The target is the replicative helicase inhibitor G39P N-terminal domain-containing protein of Paenibacillus, possibly just one domain of it, and the binder is an antibody Fv.

Target: MTRNELNKLFLIINNAYQNFSIDEVKMTFWHNMLEDFPFEIALSNLRQHVYTEKYPPTIADIRKPLEVELANYLQLKEATQHRLKMMEEWHYRAVIKGEAAYD

Starting design: VH: QVQLVESGGGLVQPGRSLRLSCAASGFTLSRYDVHWVRQVPGKGLEWVSGILVLRGSKVYADFVKGRFTIARDNAKNSLFLQMNSLRAEDTALYYCAKLNSLFDDYSFGMDVWGQGTTVTVSS VL: AIQMTQSPSSLSASVGDRVTITCRTSQTYQSLVNWYQQKPGKAPKLLIYDTDELQSGVPSRFSGSGYGTDFTLTISSLQPEDFATYFCQQVGGRPYAFGQGTKVEIK

Predicted complex (target, then binder):
Amino acid sequence: MTRNELNKLFLIINNAYQNFSIDEVKMTFWHNMLEDFPFEIALSNLRQHVYTEKYPPTIADIRKPLEVELANYLQLKEATQHRLKMMEEWHYRAVIKGEAAYD
Amino acid sequence: QVQLVESGGGLVQPGRSLRLSCAASGFTLSRYDVHWVRQVPGKGLEWVSGILVLRGSKVYADFVKGRFTIARDNAKNSLFLQMNSLRAEDTALYYCAKLNSLFDDYSFGMDVWGQGTTVTVSS
Amino acid sequence: AIQMTQSPSSLSASVGDRVTITCRTSQTYQSLVNWYQQKPGKAPKLLIYDTDELQSGVPSRFSGSGYGTDFTLTISSLQPEDFATYFCQQVGGRPYAFGQGTKVEIK
């Protein structure tokens, strides 16, 4: 992923977790560790983590391998639009609708 | 079709309170980060407060902490700003705005704004 | 406190001109910058989000870029409808600071 894409992940983490500090050293290190990893999969992993975990993610949580999914994503990019639509429906039904019930 | 409409502005004396409302139509307000932003006529924009969709965190600018309270009513699809201990410097046009913060289109741009509601704090 | 310094504060240009507006942030890490257009009596309109992403329905003559502390809005060929005030906004850190604005006027 690019540095700007990682910056978006960090902004989401910082919005979700009060005790997640960010500095240039952490940005550089995480970018080096995630340079080879697709942003869309990292974003999906982050979303799942935010809904299920009370502590900020580690690099391992962001890189959490969906091994079959990663390989299929890199080879079958034309299916990406359909997959994103299914993830939006799942998020809306499972998470947004559930979050509205808490409010 | 997607719309935000602010209301509840008016003329009030310093030290008094107002409650601003922002009604959303054409979308579910609780799916997005939502914010209040104000503007003094002929001057720049100033962020006031927001509710973040992730974990429902409420955030405030330093100049309004302890005086203003942001709230959301999901049944009414509406955002509110309770403004207490109003000061002359709170005189502004108040906008509500939303980010596009869905999973597949998570962005930090305020893509929908209301028309604004005017708050005047004067003796 | 994080500050956004926008320049110039105003400029005069002709239709067809290339226009460049800059913003500088006091903070070098985790900065994304949005750009807004505002016409008199209207709410701000999002042009560019997350530094370089073009908002849906915005003409391709608008572009954004940025690195480190410096961010730029470019209008490649100014049109009559582009005479307005432009604001940058930082969305990294709090406050979500806005620039003071750049008024683009007809020459």
């Amino acid at each position: 992923m690019t540095r700007n894409e990682l910056n978006k992940l960090f902004l989401i983490i910082n919005n979700a977790y009060q005790n997640f500090s960010i500095d240039e050293v952490k940005m550089t290190f995480w970018h080096n560790m995630l340079e080879d990893f697709p942003f869309e999969i990292a974003l999906s992993n982050l979303r799942q983590h935010v809904y299920t975990e009370k502590y900020p993610p580690t690099i391992a949580d962001i890189r959490k391998p969906l091994e079959v999914e990663l390989a299929n994503y890199l080879q079958l990019k034309e299916a990406t639009q359909h997959r994103l639509k299914m993830m939006e429906e799942w998020h809306y039904r499972a998470v947004i609708k559930g979050e509205a019930a808490y409010d | 079709q997607v719309q935000l409409v602010e209301s509840g502005g008016g003329l009030v004396q310093p030290g008094r309170s107002l409650r601003l409302s922002c009604a959303a139509s054409g979308f579910t307000l609780s799916r997005y980060d939502v914010h209040w932003v104000r503007q003094v006529p002929g001057k720049g924009l100033e962020w006031v407060s927001g509710i973040l969709v992730l974990r429902g965190s409420k955030v405030y600018a330093d100049f309004v902490k302890g005086r203003f309270t942001i709230a959301r009513d999901n049944a009414k699809n509406s955002l509110f700003l309770q403004m207490n201990s109003l000061r002359a410097e709170d005189t502004a046009l108040y906008y509500c705005a939303k980010l596009n913060s869905l999973f597949d289109d998570y962005s930090f741009g305020m893509d929908v704004w209301g028309q604004g509601t005017t708050v005047t704090v004067s003796s | 406190a994080i500050q956004m310094t926008q320049s110039p504060s105003s400029l005069s240009a002709s239709v067809g001109d290339r226009v460049t507006i800059t913003c500088r942030t006091s903070q070098t890490y985790q900065s994304l910058v949005n750009w807004y257009q505002q016409k008199p009596g209207k709410a701000p309109k999002l042009l560019i989000y997350d530094t370089d992403e073009l908002q849906s329905g915005v003409p391709s003559r608008f572009s954004g870029s940025g690195y480190g502390t410096d961010f730029t809005l470019t209008i490649s060929s100014l049109q009559p409808e582009d005479f307005a005030t432009y604001f940058c906004q930082q969305v990294g850190g709090r406050p979500y600071a806005f620039g003071q604005g750049t008024k683009v006027e007809i020459k």

H: and L: mark heavy- and light-chain residues, numbered sequentially along each chain; unprefixed residues belong to the target. All structures and outcomes here come from computation, with nothing measured experimentally.

The starting design sits across a largely helical surface. H:Phe108 and L:Leu32 rest on Lys8 and Leu11, and L:Asp50 forms a salt bridge with Lys8. H:Leu54 and H:Tyr106 meet Ile12, H:Phe103 lies against Arg47, Tyr51 and His91, and L:Tyr29 covers Ile22, Asp23 and Glu24. Each mutant is built from and compared with the incumbent, the best design so far.

## Mutant 1

What follows from H:Phe103Met with L:Ser31Thr?

Prediction: The score is essentially unchanged, and the starting design stays. In a shifted pose, methionine still packs against Arg47 and Tyr51, but the His91 contact and a backbone hydrogen bond to Arg47 disappear. L:Thr31 gains a backbone hydrogen bond to Asn7, so losses and gains may cancel.

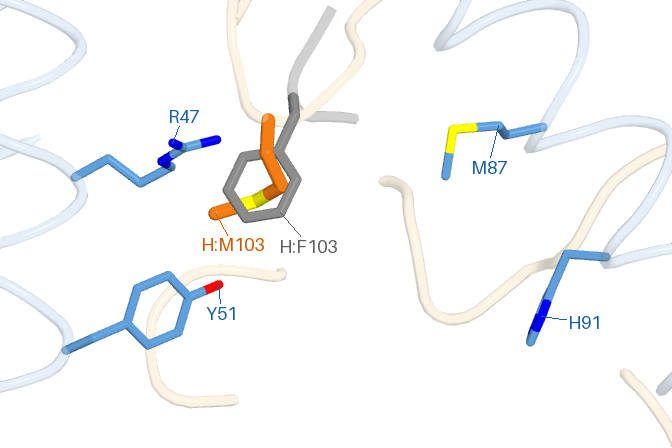
H:Phe103Met near Arg47, Tyr51 and His91, with the old side chain gray, the new one orange and target residues blue. Each close-up shows one of several predicted models, with close polar atoms joined by dashes; the discussion ignores those that don't recur across predictions.

## Mutant 2

How does L:Tyr29Ser fare alongside L:Ser31Thr?

Prediction: Mutant and incumbent are about level. The pose moves, and the small serine keeps Glu24 while giving up Ile22 and Asp23. L:Thr31 only grazes Asn7. The contacts do not explain why the lost packing costs so little.

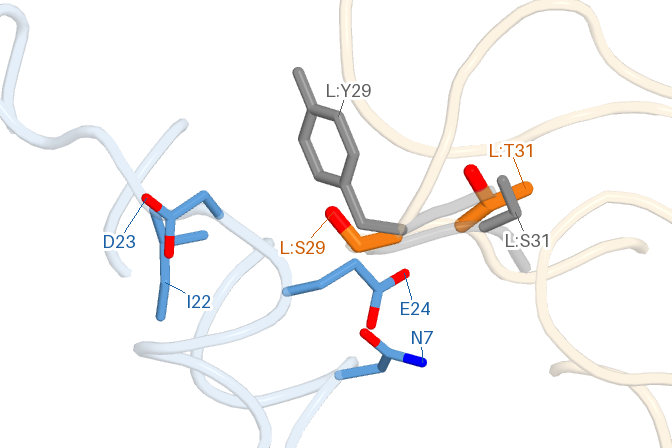
L:Tyr29Ser and L:Ser31Thr with Asn7, Ile22, Asp23 and Glu24.

## Mutant 3

What do H:Tyr106Phe and L:Asp50Arg do together?

Prediction: Predicted affinity decreases sharply, and no reliable pose emerges. Arginine replaces the salt-bridge partner of Lys8 with a like charge, a plausible cause. The ring on Ile12 also loses its hydroxyl, however, and the two effects cannot be separated.

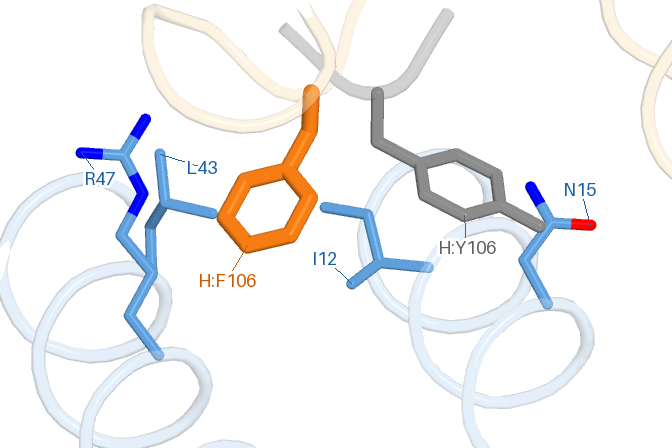
H:Tyr106Phe with Ile12, Asn15, Leu43 and Arg47.

## Mutant 4

What comes of H:Arg31Gly, H:Asp104Glu and L:Gly92Ser?

Prediction: The modelled interface holds about steady, so nothing is adopted. H:Glu104 escapes the aspartate's proximity to the like-charged Glu88, and H:Tyr106 gains packing on Leu43 and Arg47. Against that, H:Arg31Gly gives up Ile96, while L:Ser92 merely brushes Asn7 and Leu11.

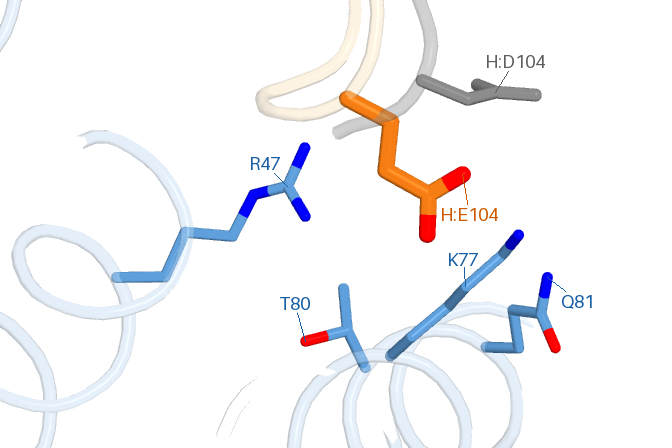
H:Asp104Glu near Arg47, Thr80 and Gln81, with the old binder overlaid on the new pose.

## Mutant 5

Does pairing L:Tyr29Ser with L:Gly92Thr change anything?

Prediction: The score shows no real difference. The binder shifts, L:Ser29 retains only a faint touch on Asp23, and L:Thr92 skims Leu11 as glycine did. The starting design again appears able to spare this tyrosine.

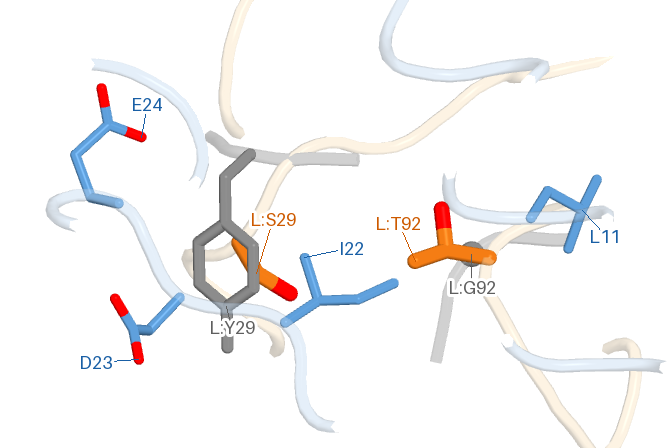
L:Tyr29Ser and L:Gly92Thr with Leu11, Ile22, Asp23 and Glu24.

## Mutant 6

What is the effect of H:Leu54Ala, H:Ser57Gly and H:Leu102Asp?

Prediction: This mutant is inferior by the score and cannot be placed with confidence. Alanine shortens a side chain that packed on Ile12 and Val50, glycine may loosen CDR-H2, and aspartate adds charge where leucine's backbone bonded to Arg47. Any of these could contribute.

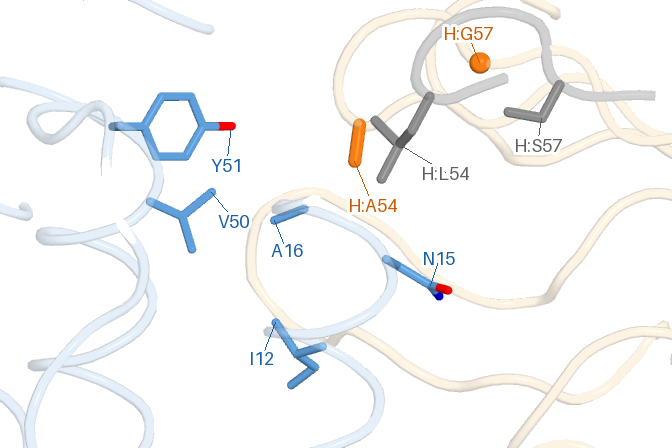
H:Leu54Ala and H:Ser57Gly near Ile12, Asn15 and Val50.

## Mutant 7

How do L:Gly93Leu and L:Arg94Lys affect the design?

Prediction: Predicted affinity increases, and both mutations enter the incumbent. L:Leu93 lightly touches Asn14 and Ile22 as well as Leu11, while L:Lys94 has no consistent partner. Elsewhere, L:Tyr67 gains packing and a hydrogen bond with Arg3, and H:Leu54 leaves Val50. With such faint direct contacts, the benefit may be indirect.

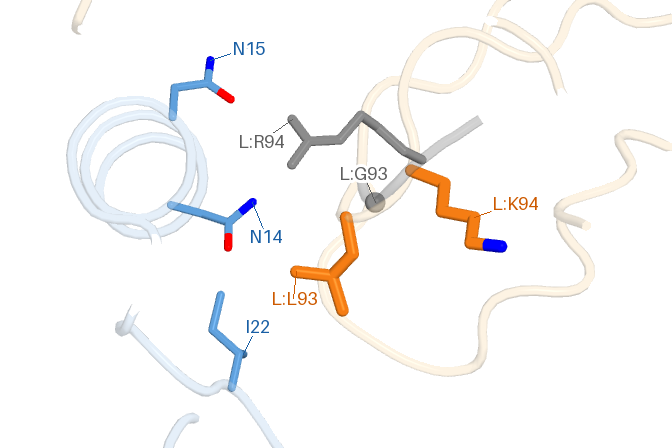
L:Gly93Leu and L:Arg94Lys beside Asn14, Asn15 and Ile22.

## Mutant 8

What happens with L:Tyr29Leu, L:Ser31Gln and L:Leu93Ile?

Prediction: The modelled interface deteriorates, and mutant 7 stands. L:Leu29 packs along Ile22 to Glu24 but cannot make the tyrosine's hydrogen bond to the Ile22 backbone. L:Gln31 preserves the backbone bond to Asn7. As the pose shifts, L:Ile93 loses steady contact and H:Phe103 leaves Tyr51, so the cost may be shared.

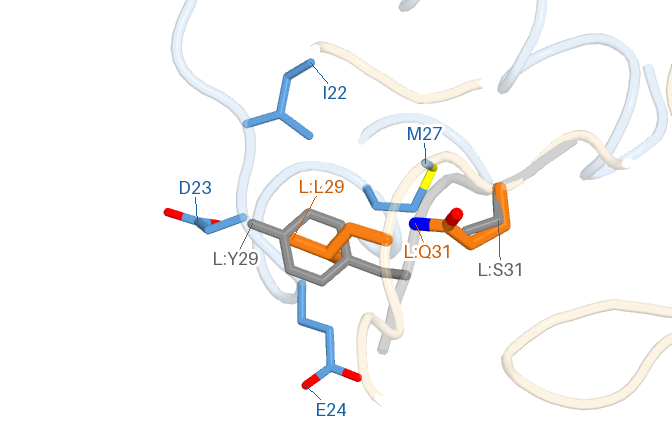
L:Tyr29Leu and L:Ser31Gln near Ile22, Asp23 and Glu24, with the old binder overlaid on the new pose.

## Mutant 9

Where do H:Arg55Asp, H:Phe103Gln and L:Leu32Glu lead?

Prediction: The result is far inferior by the score, with no dependable pose. The arginine had bonded to the Ala16 backbone, the phenylalanine had packed on Tyr51, and the leucine had covered Asn7, Lys8 and Leu11. Burying polar replacements for the two hydrophobic residues is probably costly, though no mutation is tested alone.

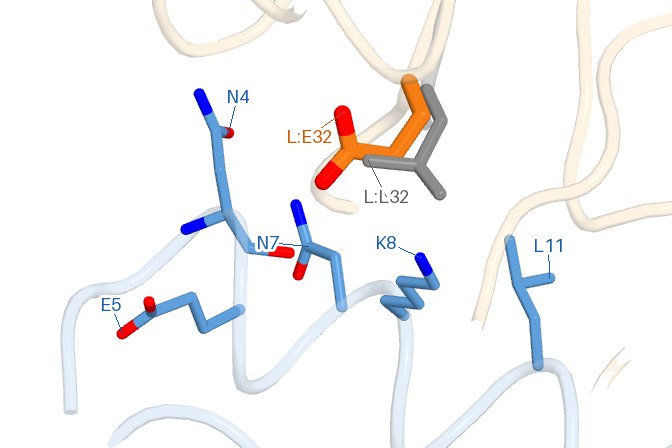
L:Leu32Glu near Asn7, Lys8 and Leu11, with the mutant overlaid on the earlier pose.

## Mutant 10

How does the design respond to H:Arg55Gly, L:Tyr29Leu and L:Gln30Ala?

Prediction: The modelled interface improves, and all three are carried forward. Glycine gives up the bond to Ala16, but the pose shifts and H:Ser57 bonds to Gln18. L:Leu29 trades Ile22 for Glu24 and Met27, keeping Asp23. L:Ala30 covers less than glutamine did, keeping Leu11 and adding Met27. Smaller side chains may let the binder settle against this nonpolar patch.

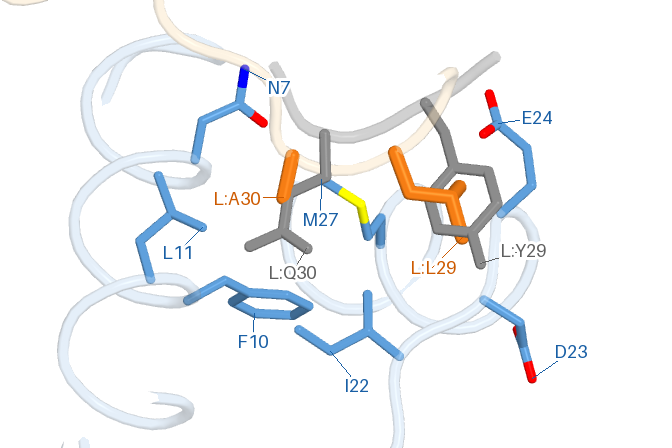
L:Tyr29Leu and L:Gln30Ala near Leu11, Ile22 and Met27, with the old binder overlaid on the new pose.

## Mutant 11

What results from L:Leu29Tyr, L:Gly92Ser and L:Pro95Leu?

Prediction: This combination is superior by the score and becomes the incumbent. The restored tyrosine spans Ile22, Asp23 and Glu24. In the adjusted pose, L:Ala30 gains Ile22 and L:Lys94 gains Asn15, although the Gln18 bond is lost. L:Ser92 hardly reaches Leu11 and L:Leu95 has no steady contact, so any contribution from them may come through loop shape.

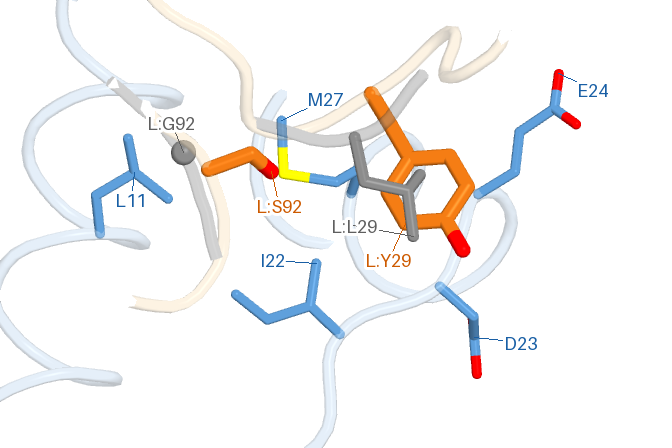
L:Leu29Tyr and L:Gly92Ser near Leu11, Ile22, Asp23 and Glu24.

## Mutant 12

What do L:Asp52Tyr, L:Val91Tyr and L:Lys94Pro bring?

Prediction: Predicted affinity decreases, leaving mutant 11 in place. L:Tyr52 exchanges a hydrogen bond to Asn4 for packing, and proline largely withdraws from Asn14 and Asn15. Yet L:Tyr91 packs on Leu11 and bonds to Asn15, and the shifted pose adds other bonds to Asn4 and Gln18. The contacts alone do not account for the decline.

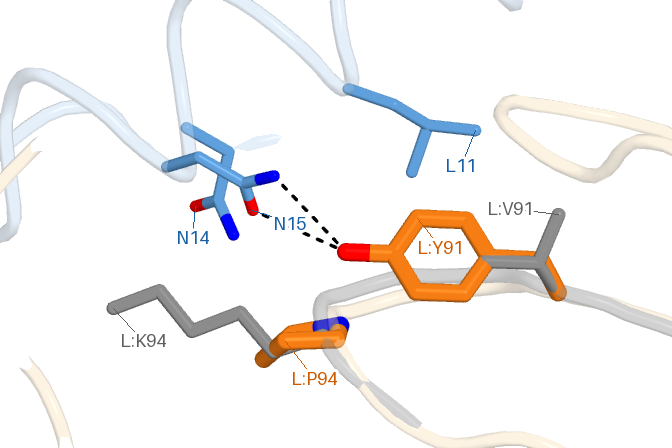
L:Lys94Pro and L:Val91Tyr with Leu11, Asn14 and Asn15, the old binder overlaid on the new pose.

## Mutant 13

How does H:Tyr32Met with H:Leu54Asn compare?

Prediction: The modelled interface deteriorates greatly. H:Asn54 keeps Ala16 but loses Asn15. The binder shifts, H:Phe103 exchanges Leu43 and Leu46 for Tyr51, and H:Phe108 leaves Lys8. The leucine may help seat the heavy chain, although H:Tyr32Met, with no steady target contact before or after, could disturb the loops from within.

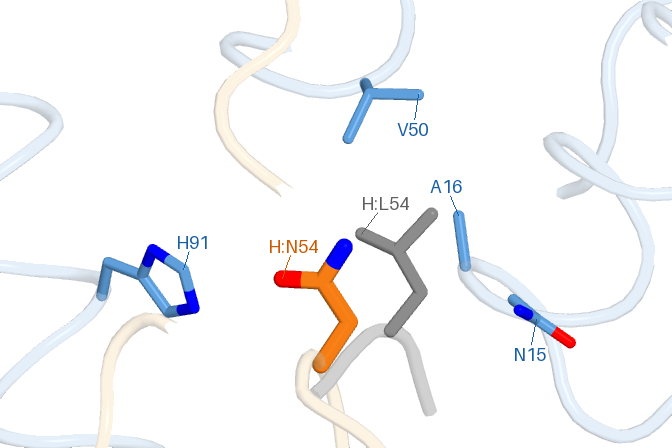
H:Leu54Asn near Asn15, Ala16 and Val50, with the old binder overlaid on the new pose.

## Mutant 14

What is expected of H:Phe103Pro, L:Tyr29Asp and L:Leu32Gln?

Prediction: By the score, the mutant is far inferior. In the incumbent, H:Phe103 nestles among Ile12, Leu43, Leu46, Arg47 and Val50; proline only grazes Ile12. The pose shifts, and L:Asp29 leaves Ile22 to Glu24, perhaps repelled by the acidic residues there. L:Gln32 keeps Lys8 and Leu11 and adds hydrogen bonding to Asn4, which apparently cannot offset the lost aromatic packing.

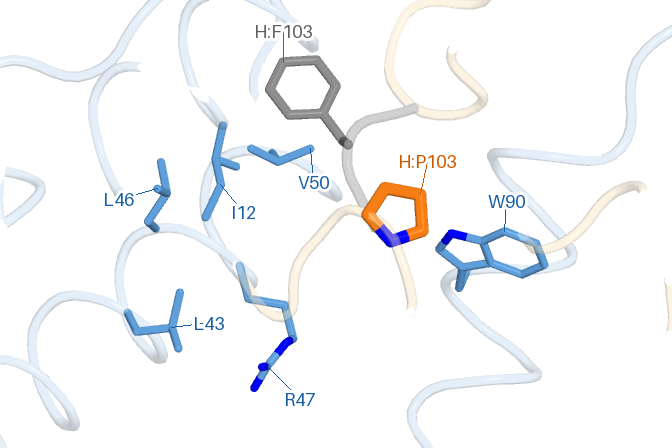
H:Phe103Pro among Ile12, Leu43, Leu46, Arg47 and Val50.

## Mutant 15

How do H:Leu52Lys, H:Asp104Tyr and L:Tyr29Ala fare?

Prediction: Predicted affinity decreases, and the incumbent is retained. H:Lys52 and H:Tyr104 gain packing and hydrogen bonds with Asn15 and Arg47, respectively. But alanine abandons Ile22 to Glu24 and, as the pose moves, L:Ala30 loses Ile22 and L:Lys94 loses Asn15. The tyrosine may matter more here than in the starting design.

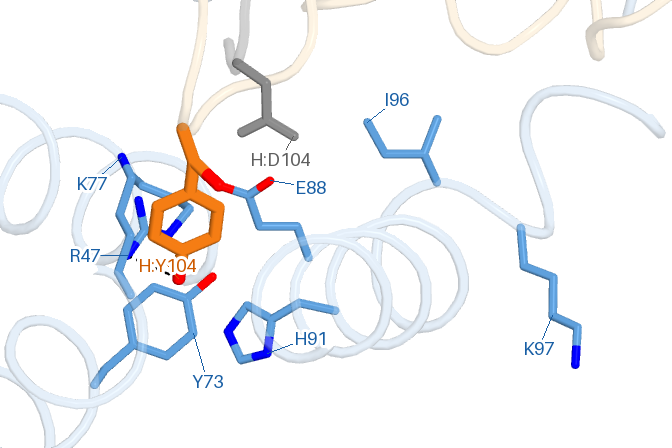
H:Asp104Tyr near Arg47, Glu88 and His91.

## What the target wants

The best design is mutant 11, far superior to the start by the score and modelled with confidence. It carries H:Arg55Gly, L:Gln30Ala, L:Gly92Ser, L:Gly93Leu, L:Arg94Lys and L:Pro95Leu.

Final design: VH: QVQLVESGGGLVQPGRSLRLSCAASGFTLSRYDVHWVRQVPGKGLEWVSGILVLGGSKVYADFVKGRFTIARDNAKNSLFLQMNSLRAEDTALYYCAKLNSLFDDYSFGMDVWGQGTTVTVSS VL: AIQMTQSPSSLSASVGDRVTITCRTSQTYASLVNWYQQKPGKAPKLLIYDTDELQSGVPSRFSGSGYGTDFTLTISSLQPEDFATYFCQQVSLKLYAFGQGTKVEIK

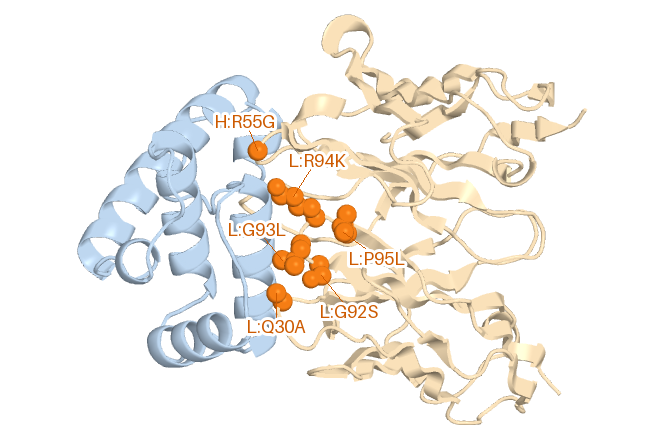
The final complex, with the target pale blue, the binder pale orange and side chains that differ from the start as orange spheres.

Because mutations came in groups, individual preferences remain inferences. The predictions favor hydrophobic coverage of the helices: H:Phe103 among Ile12, Leu43, Leu46, Arg47 and Val50, H:Tyr106 on Ile12, H:Phe108 and L:Leu32 on Lys8 and Leu11, and H:Leu54 against Asn15 and Ala16. Around Ile22, they favor L:Tyr29, a small L:Ala30 and the nonpolar L:Leu93, though serine at light-chain position 29 is tolerated in the starting design.

Polar contacts complete the predicted interface: the acidic L:Asp50 pairs with Lys8, L:Asp52 bonds to Asn4, and the L:Ser31 backbone bonds to Asn7. The long side chain of L:Lys94 lies along Asn14 and Asn15.

The predictions argue against a positive charge facing Lys8, polar replacements for H:Leu54, H:Phe103 or L:Leu32, and shrinking H:Leu54 or H:Phe103 to alanine and proline, respectively. They also disfavor trading established packing for extra hydrogen bonds.